# Nanobody mutants against a Staphylococcus DUF2922 domain-containing protein

Target, a DUF2922 domain-containing protein from Staphylococcus: MSQTLELIFNDAVNKAIKLPLPKIEHFVNESAVKEGMTKIIDLDILRPKSGIPTSIHSAQIIDKSTKLIFEN

Starting nanobody, numbered sequentially along the chain: QVQLVESGGGMVQPGGSLRLSCAASGFTFPPDLMSWVRRAPGKGPEWVSTINVRSGRTNYADSVKGRFTISRDNAKNTLYLQMNSLKPEDTALYYCAAPEKRTGREHWGQGTQVTVSS

Here is the predicted structure of the unmutated complex.
């Protein structure tokens, strides 16, 4: 079981910028996630090739599990 | 009510220069980031440049690096784009944009036309 917190920002032309934070083991609070995302914008540290983040859009937890059915 | 008004566009020959202005008003507090975005005929929006008004840090699209300079006069709430060495591919309607960081709401002006042709 692996949980990834994916933060999704808008750039200046409303394209998505995704920042995956892998190996999240604890529940995260909506208010805390929003505050963290605004601080990431304020620090001006993200430089994806297509643009820079200007606002927050959404955040999601991606929870994947694998059940082994068979292995020789 | 937030208003962004672009000006300074016009027709210019290749190699020429223009300076665009964007007068901002109606903000409860100044936005942290302001951008120039352009639309060429028949194309979608293209990011040009962004300035962080707190740090003064600037970022440019590769296609305009070294030719365009973004700046802001904090006292006048005015964003500028100095465009040098203009090329025909710079022909577009230029908008200034000011996003609301926490909601994603974009504020755009009506744009100012830049035409580069001989």
């Amino acid at each position: 079981m692996s949980q990834t917190l994916e933060l999704i920002f808008n750039d200046a032309v409303n394209k998505a910028i995704k920042l995956p934070l892998p190996k999240i083991e604890h529940f995260v609070n909506e208010s805390a996630v929003k505050e963290g995302m605004t601080k990431i914008i304020d620090l001006d540290i993200l430089r994806p090739k297509s643009g820079i983040p200007t606002s927050i859009h959404s955040a999601q937890i991606i929870d994947k599990s694998t059940k082994l059915i068979f292995e020789n | 009510q937030v208003q962004l008004v672009e000006s300074g566009g016009g027709m210019v020959q290749p190699g020429g220069s223009l300076r665009l202005s964007c007068a901002a008003s109606g903000f409860t507090f100044p936005p942290d980031l302001m951008s120039w975005v352009r639309r060429a005929p028949g194309k979608g929006p293209e990011w040009v440049s962004t300035i962080n008004v707190r740090s003064g840090r600037t970022n440019y699209a590769d296609s305009v690096k070294g030719r365009f300079t973004i700046s802001r006069d904090n006292a006048k709430n005015t964003l500028y784009l100095q465009m040098n060495s203009l090329k025909p591919e710079d022909t577009a309607l230029y908008y200034c944009a000011a996003p609301e960081k926490r909601t994603g709401r974009e504020h755009w002006g009506q744009g100012t036309q830049v035409t580069v042709s001989s």

Every structure here is computed, and each binding outcome is judged from those models, not measured.

## Lys101→Thr + Arg102→Tyr

In the binder's CDR3, Lys101 forms a salt bridge with target Asp42, touches Thr38 and Ile41, and pairs backbones with Ile56. Binder Arg102 forms a salt bridge with target Glu35 and touches Thr38. The double mutant is predicted to bind more weakly than the start and has no reliable pose. Removing both positive charges opposite an acidic helix is a likely cause.

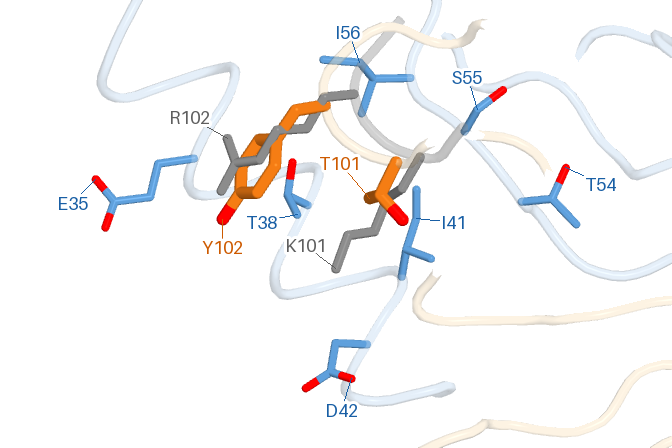
Lys101→Thr + Arg102→Tyr near target Glu35, Thr38 and Asp42, with old side chains gray, new ones orange and target residues blue. These views use one predicted model apiece and draw its polar contacts as dashes; only those that persist from model to model count as bonds in the text.

## Leu33→Asp

Leu33 in CDR1 rests against target Thr54. Predicted binding is weaker with aspartate, and the new contacts are uncertain. A short, charged side chain probably gives up packing and is costly to shield from water.

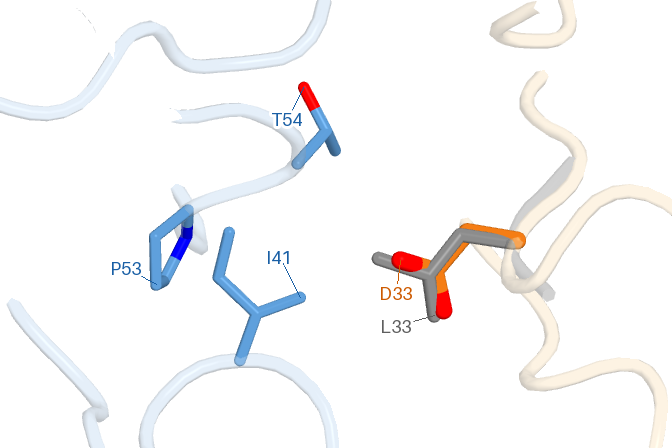
Leu33→Asp laid onto the earlier pose, near target Ile41, Pro53 and Thr54.

## Ser55→Leu

Ser55 in CDR2 has no consistent target contact. The mutant is predicted to bind about as tightly as the start, which remains the current lead. Leucine reaches target Asp42, but that contact apparently adds little.

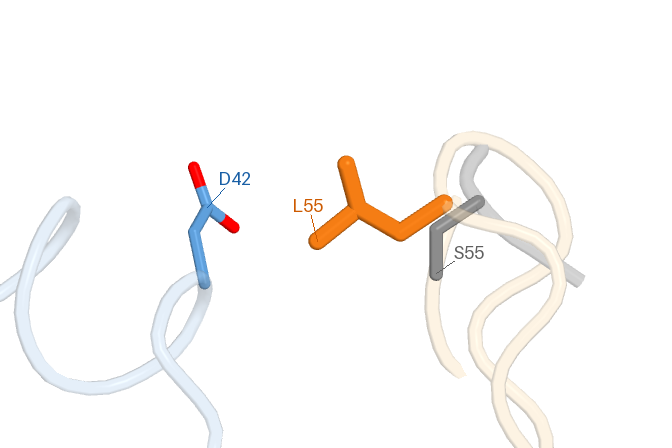
Ser55→Leu beside target Asp42, with the old binder laid onto the new pose.

## Asn52→Ser

Asn52 in CDR2 only grazes target Asp42. Serine weakens predicted binding, and no dependable pose emerges. So faint a contact hardly explains the loss, though the longer amide may offer useful reach or support the loop.

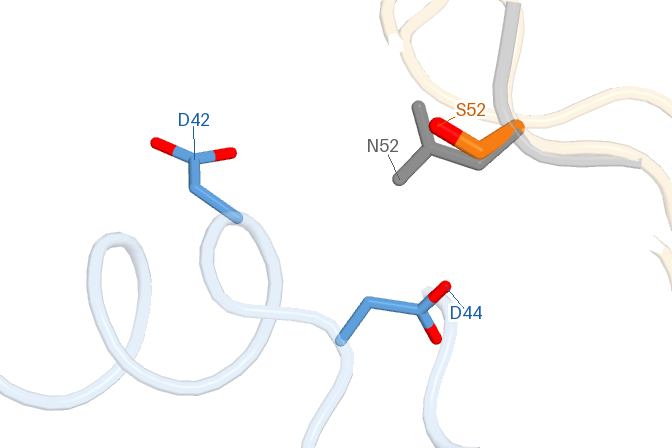
Asn52→Ser on the earlier pose, near target Asp42 and Asp44.

## Thr50→Leu

Thr50 in CDR2 lies against Ile52 in a target loop. This mutant is predicted to bind more weakly and cannot be placed with confidence. Leucine suits isoleucine chemically, so its larger size or different shape may be the problem.

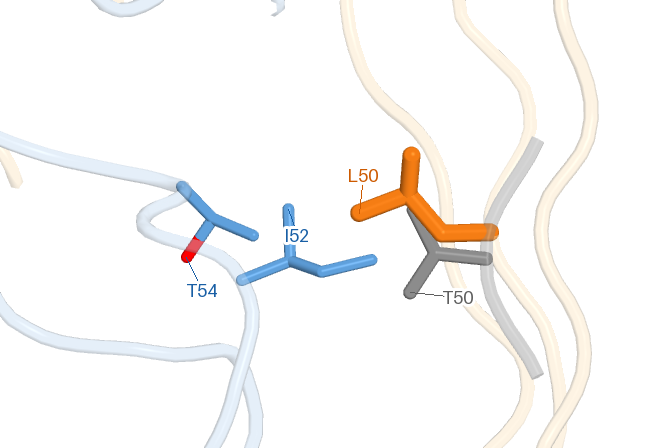
Thr50→Leu beside target Ile52 and Thr54.

## Ser55→Gly + Gly104→Met

Binder Ser55 lacks a regular partner, while Gly104 in CDR3 brushes target Asn10, Ser55 and Ile56. Weaker binding is predicted for the pair, with no clear pose. Methionine may crowd the target strands, or the new glycine may loosen CDR2.

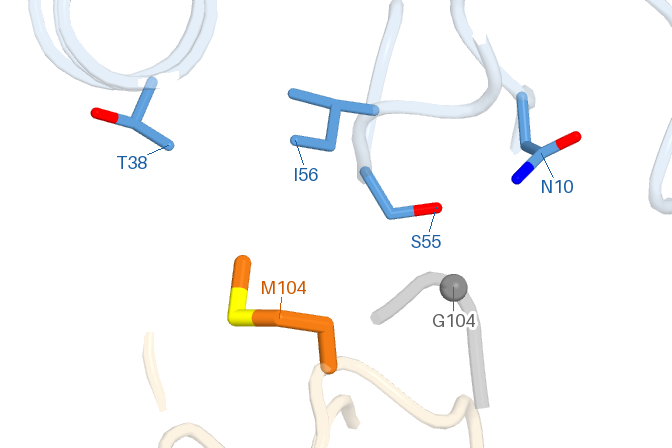
Gly104→Met on the earlier pose, near target Asn10, Ser55 and Ile56.

## Ser55→Ile + Glu100→Tyr

Binder Ser55 makes no lasting contact, and Glu100 in CDR3 just reaches the target's own Ser55. The mutant is predicted to bind far more tightly and becomes the current lead.

Ile55 settles against target Asp42, which also gains a hydrogen bond from binder Asn52 and packing from binder Arg54. Tyr100 finds no consistent target partner. CDR2 may sit better on the helix, and losing a negative charge may help near an acidic surface. Neither mutation can take the credit alone, especially as leucine at 55 also reaches Asp42 without a gain.

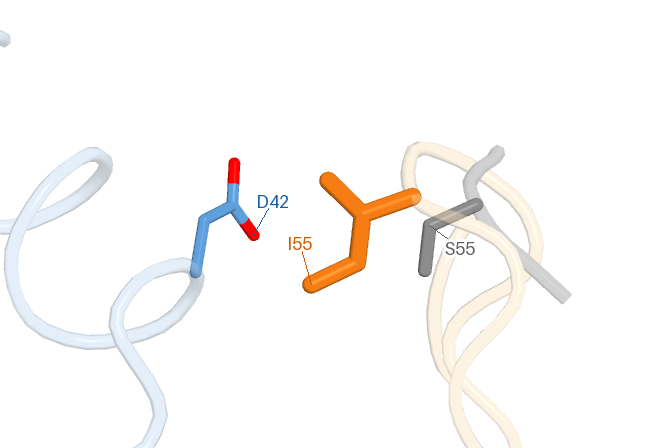
Ser55→Ile beside target Asp42, with the old binder laid onto the new pose.

## Glu106→Thr

In the current lead, Glu106 of CDR3 touches target Ala12 and Asn14, with a backbone hydrogen bond to Asn14 and a further hydrogen bond to Thr54. Threonine is predicted to bind more tightly and is carried forward.

Thr106 loses target Thr54 but keeps the Ala12 contact and the backbone bond, and adds hydrogen bonds to Asn14 and the Asp11 backbone. A short hydroxyl side chain seems to fit this target loop better than a long acidic one.

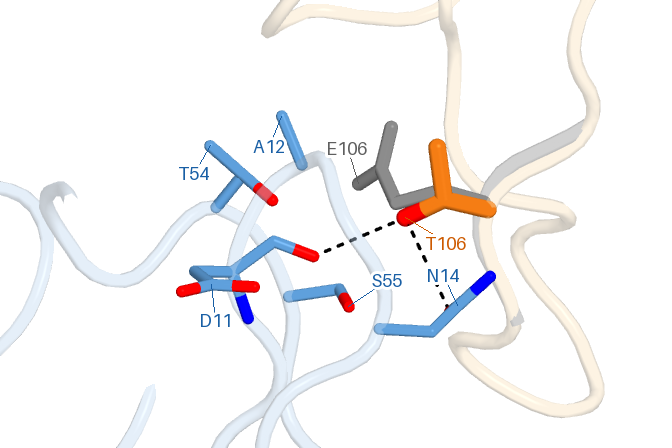
Glu106→Thr among target Asp11, Ala12, Asn14 and Thr54.

## Ser35→Arg

Ser35 in CDR1 lightly contacts target Ala12 and Thr54. With arginine, predicted binding is far weaker than for the current lead, and the pose is unresolved. There is probably too little room for a long, charged side chain.

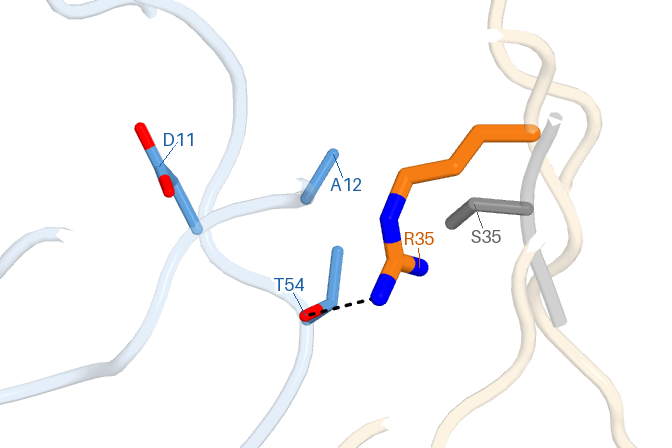
Ser35→Arg near target Asp11, Ala12 and Thr54.

## Asn52→Glu

Binder Asn52 now hydrogen-bonds to target Asp42. The glutamate mutant is predicted to bind much more weakly. No trustworthy pose is available, but replacing a hydrogen-bond donor with a negative charge would be expected to repel the aspartate.

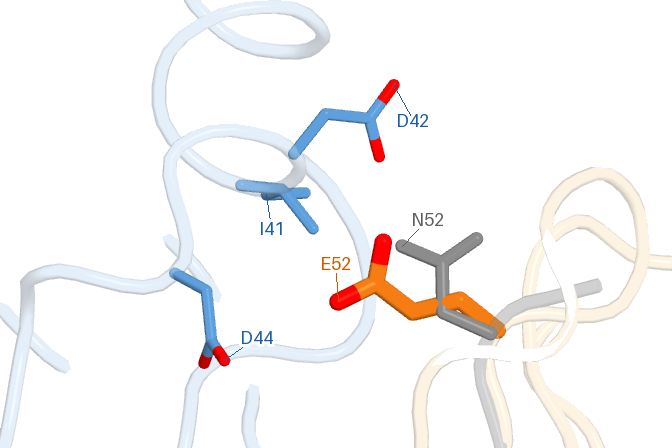
Asn52→Glu on the earlier pose, near target Ile41, Asp42 and Asp44.

## Arg57→Tyr + Arg105→Asn

Arg57 in CDR2 lies against target Asp44 and forms a salt bridge with it, while Arg105 in CDR3 touches target Asn14. Together the mutations greatly weaken predicted binding and leave the contacts undefined. The missing salt bridge is a plausible cause, although either mutation could be responsible.

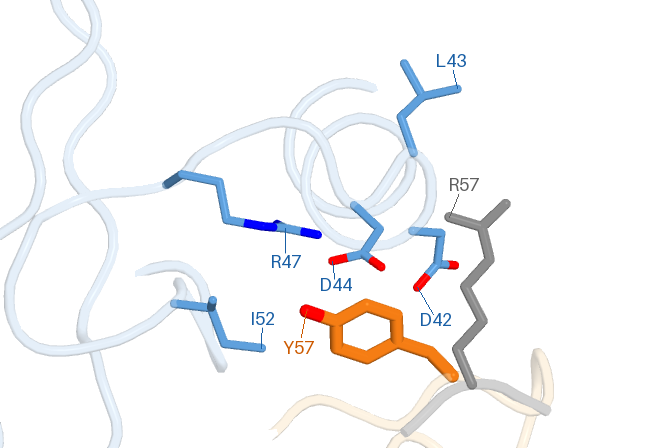
Arg57→Tyr on the earlier pose, near target Asp42, Asp44 and Arg47.

## Ile55→Tyr

Binder Ile55 sits against target Asp42. Far weaker binding is predicted with tyrosine, and the complex has no convincing arrangement. As leucine and isoleucine are both accommodated here, the aromatic ring may be too bulky.

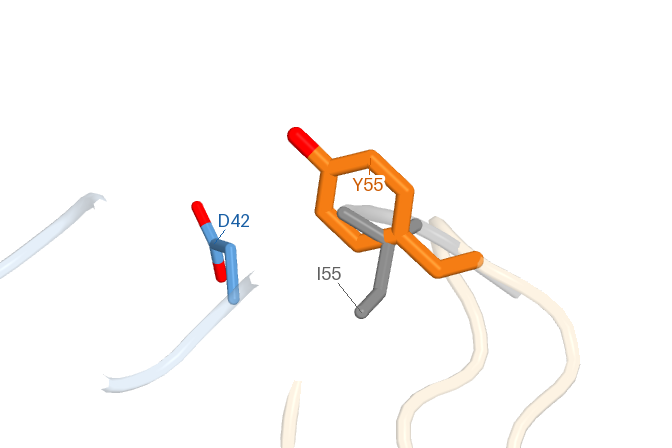
Ile55→Tyr beside target Asp42.

## Phe29→Ser + Leu33→Met

In CDR1, Phe29 has no regular target contact, and Leu33 now touches target Ile41 and Thr54. The mutant is predicted to bind far more weakly.

Met33 keeps only target Thr54. The hydrogen bonds from binder Asn52 to target Asp42 and from binder Gly104 to target Asn10 disappear, as does Pro99's contact with target Ser55. Binder Ile55 gains target Asp44, but like charges meet: binder Asp32 nears target Asp42, and binder Arg57 nears target Arg47. Such scattered changes suggest a shifted fit, perhaps because Phe29 supports CDR1 from within.

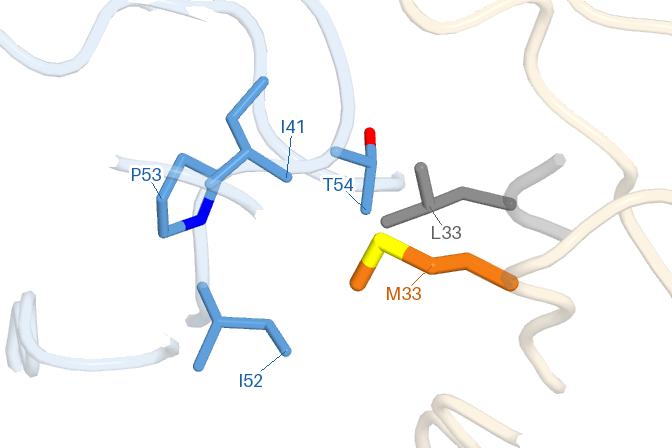
Leu33→Met among target Ile41, Ile52, Pro53 and Thr54.

## Ser35→Gly

Binder Ser35 is only just in contact with target Ala12 and Thr54. Predicted binding falls sharply with glycine, and no firm pose is found. The contacts do not explain this. Since arginine also fares badly, serine may both fit a small space and stabilize the local fold.

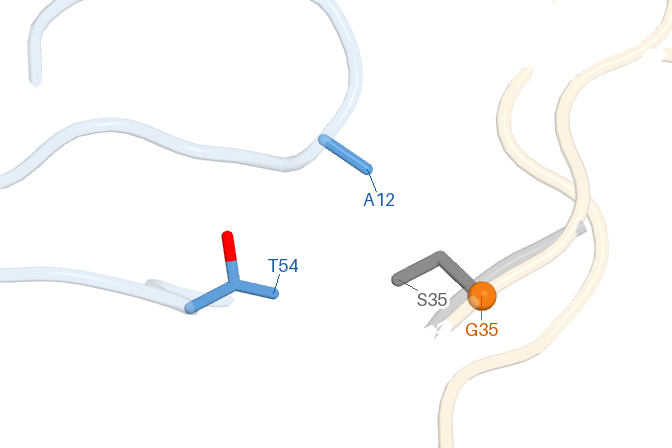
Ser35→Gly on the earlier pose, near target Ala12 and Thr54.

## Leu33→Trp + Arg57→His

Binder Leu33 contacts target Ile41 and Thr54, and binder Arg57 pairs with target Asp44. This combination is predicted to bind much more weakly, with uncertain placement. Histidine, shorter and mostly neutral, probably cannot keep the salt bridge, and tryptophan may be oversized.

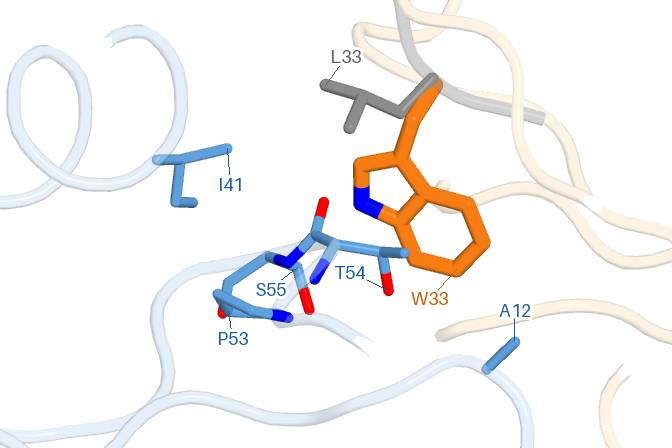
Leu33→Trp on the earlier pose, near target Ile41, Pro53 and Thr54.

## Ile55→His + Thr106→Tyr

Binder Ile55 touches target Asp42, while binder Thr106 engages target Asp11, Ala12 and Asn14. The prediction is for far weaker binding, without a usable pose. Both mutations put rings in place of branched side chains, which could disturb the helix contact, the loop hydrogen bonds or both.

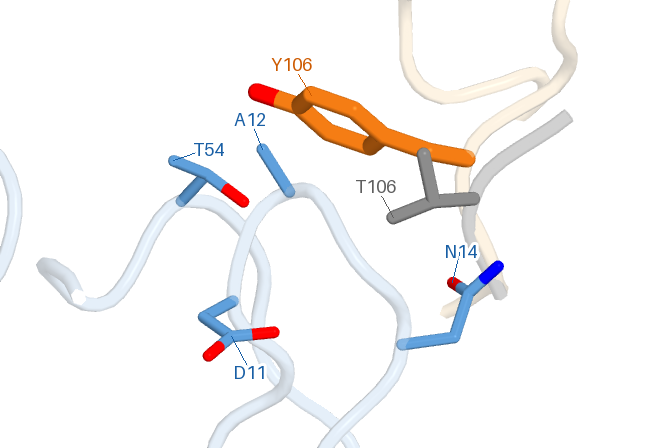
Thr106→Tyr among target Asp11, Ala12, Asn14 and Thr54.

## Leu33→Tyr + Pro99→His

Binder Leu33 lies against target Ile41 and Thr54, and Pro99 in CDR3 against target Ser55. The mutant is predicted to bind more tightly and takes over as the current lead.

Tyr33 keeps both of leucine's contacts and adds a hydrogen bond to target Asp42, while His99 meets target Ala12 and Thr54. Binder Trp47 gains target Ala12, Lys101 gains target Thr38, and Arg57 bonds to the target Asp42 backbone. In exchange, binder Val37 leaves target Ala12, and target Asp42 loses its hydrogen bond from Asn52 and packing from Arg54. Tyrosine plausibly helps by combining a packing surface with a polar tip, but its share cannot be separated from histidine's.

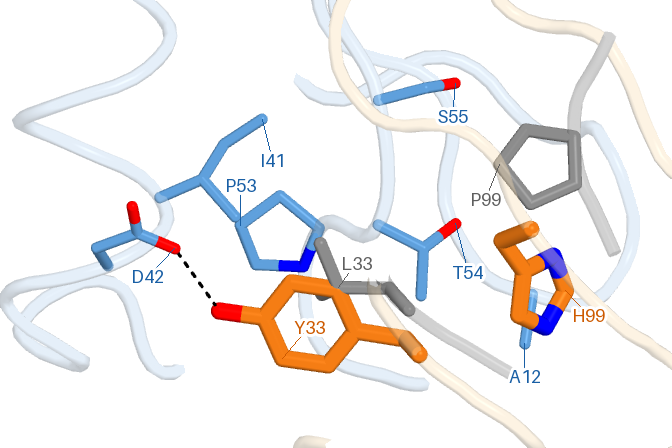
Leu33→Tyr + Pro99→His among target Ala12, Ile41, Asp42 and Thr54.

## Arg57→Ile + Tyr100→Lys

Binder Arg57 now holds both target Asp44 and the Asp42 backbone, while binder Tyr100 skims target Thr54 and Ser55. Binding is predicted to be far weaker, and the new contacts cannot be assigned. Isoleucine can make neither of arginine's polar interactions, a likely cost, though losing Tyr100 may also matter.

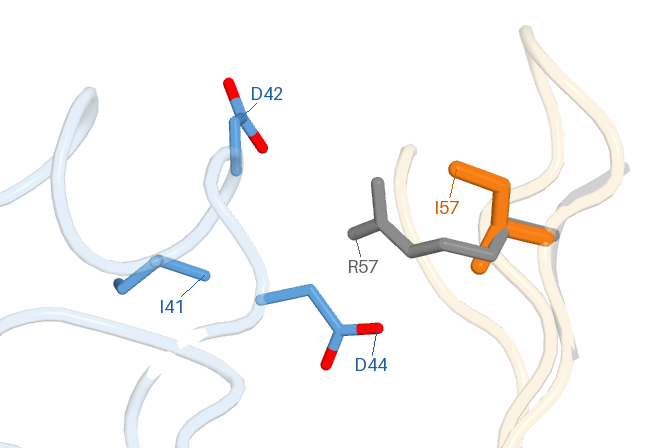
Arg57→Ile on the earlier pose, near target Ile41, Asp42 and Asp44.

## Thr50→Gln + Arg57→Leu

In CDR2, Thr50 touches target Ile52, and Arg57 engages target Asp42 and Asp44. This mutant is predicted to bind much more weakly, with no settled pose, so the current lead stands. Leucine cannot form the salt bridge, and glutamine may be too long for position 50.

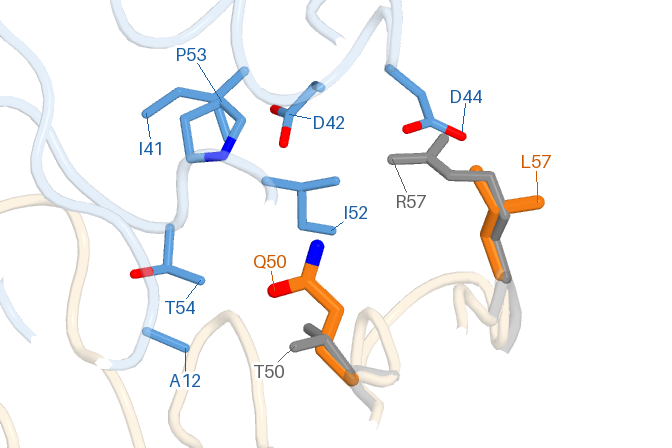
Thr50→Gln + Arg57→Leu on the earlier pose, near target Asp42, Asp44 and Ile52.

## Leu33→Tyr + Ser55→Ile + Pro99→His + Glu100→Tyr + Glu106→Thr

The best design overall carries these five mutations. It is predicted to bind far more tightly than the start, with moderate confidence in the modelled interface.

Final sequence: QVQLVESGGGMVQPGGSLRLSCAASGFTFPPDYMSWVRRAPGKGPEWVSTINVRIGRTNYADSVKGRFTISRDNAKNTLYLQMNSLKPEDTALYYCAAHYKRTGRTHWGQGTQVTVSS

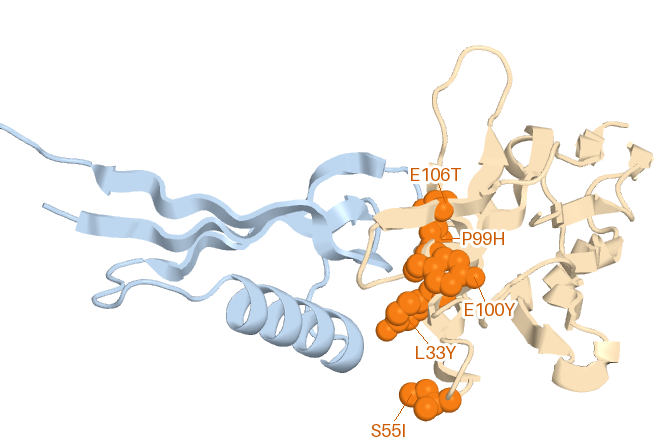
The whole final complex, with the target pale blue, the binder pale orange and side chains that differ from the start as orange spheres.

## What this target wants from a binder

The predictions favor long, positive side chains facing the target's acidic residues: Arg102 for target Glu35, Lys101 for target Asp42 and Arg57 for target Asp44. Lys101 also pairs backbones with target Ile56. Every mutant replacing any of these three has weaker predicted binding, although none is changed alone.

Beside those charges, the models favor close packing with well-placed hydrogen bonds. Binder Tyr33 and His99 together cover target Ala12, Ile41 and Thr54, and the small hydroxyl side chain of Thr106 suits the target loop from Asp11 to Asn14. In the framework, nonpolar Val37 and Pro45 meet target Val13, while Trp47 joins binder Thr50 and Asn59 around target Ile52. Binder Ile55 and Tyr100 are favored as a pair.

The predictions argue against acidic residues at binder positions 33 and 52, larger side chains at 35 and 50, and an aromatic ring at 55. They also favor keeping binder Ser35 and Asn52, where even a smaller replacement is costly despite faint target contacts.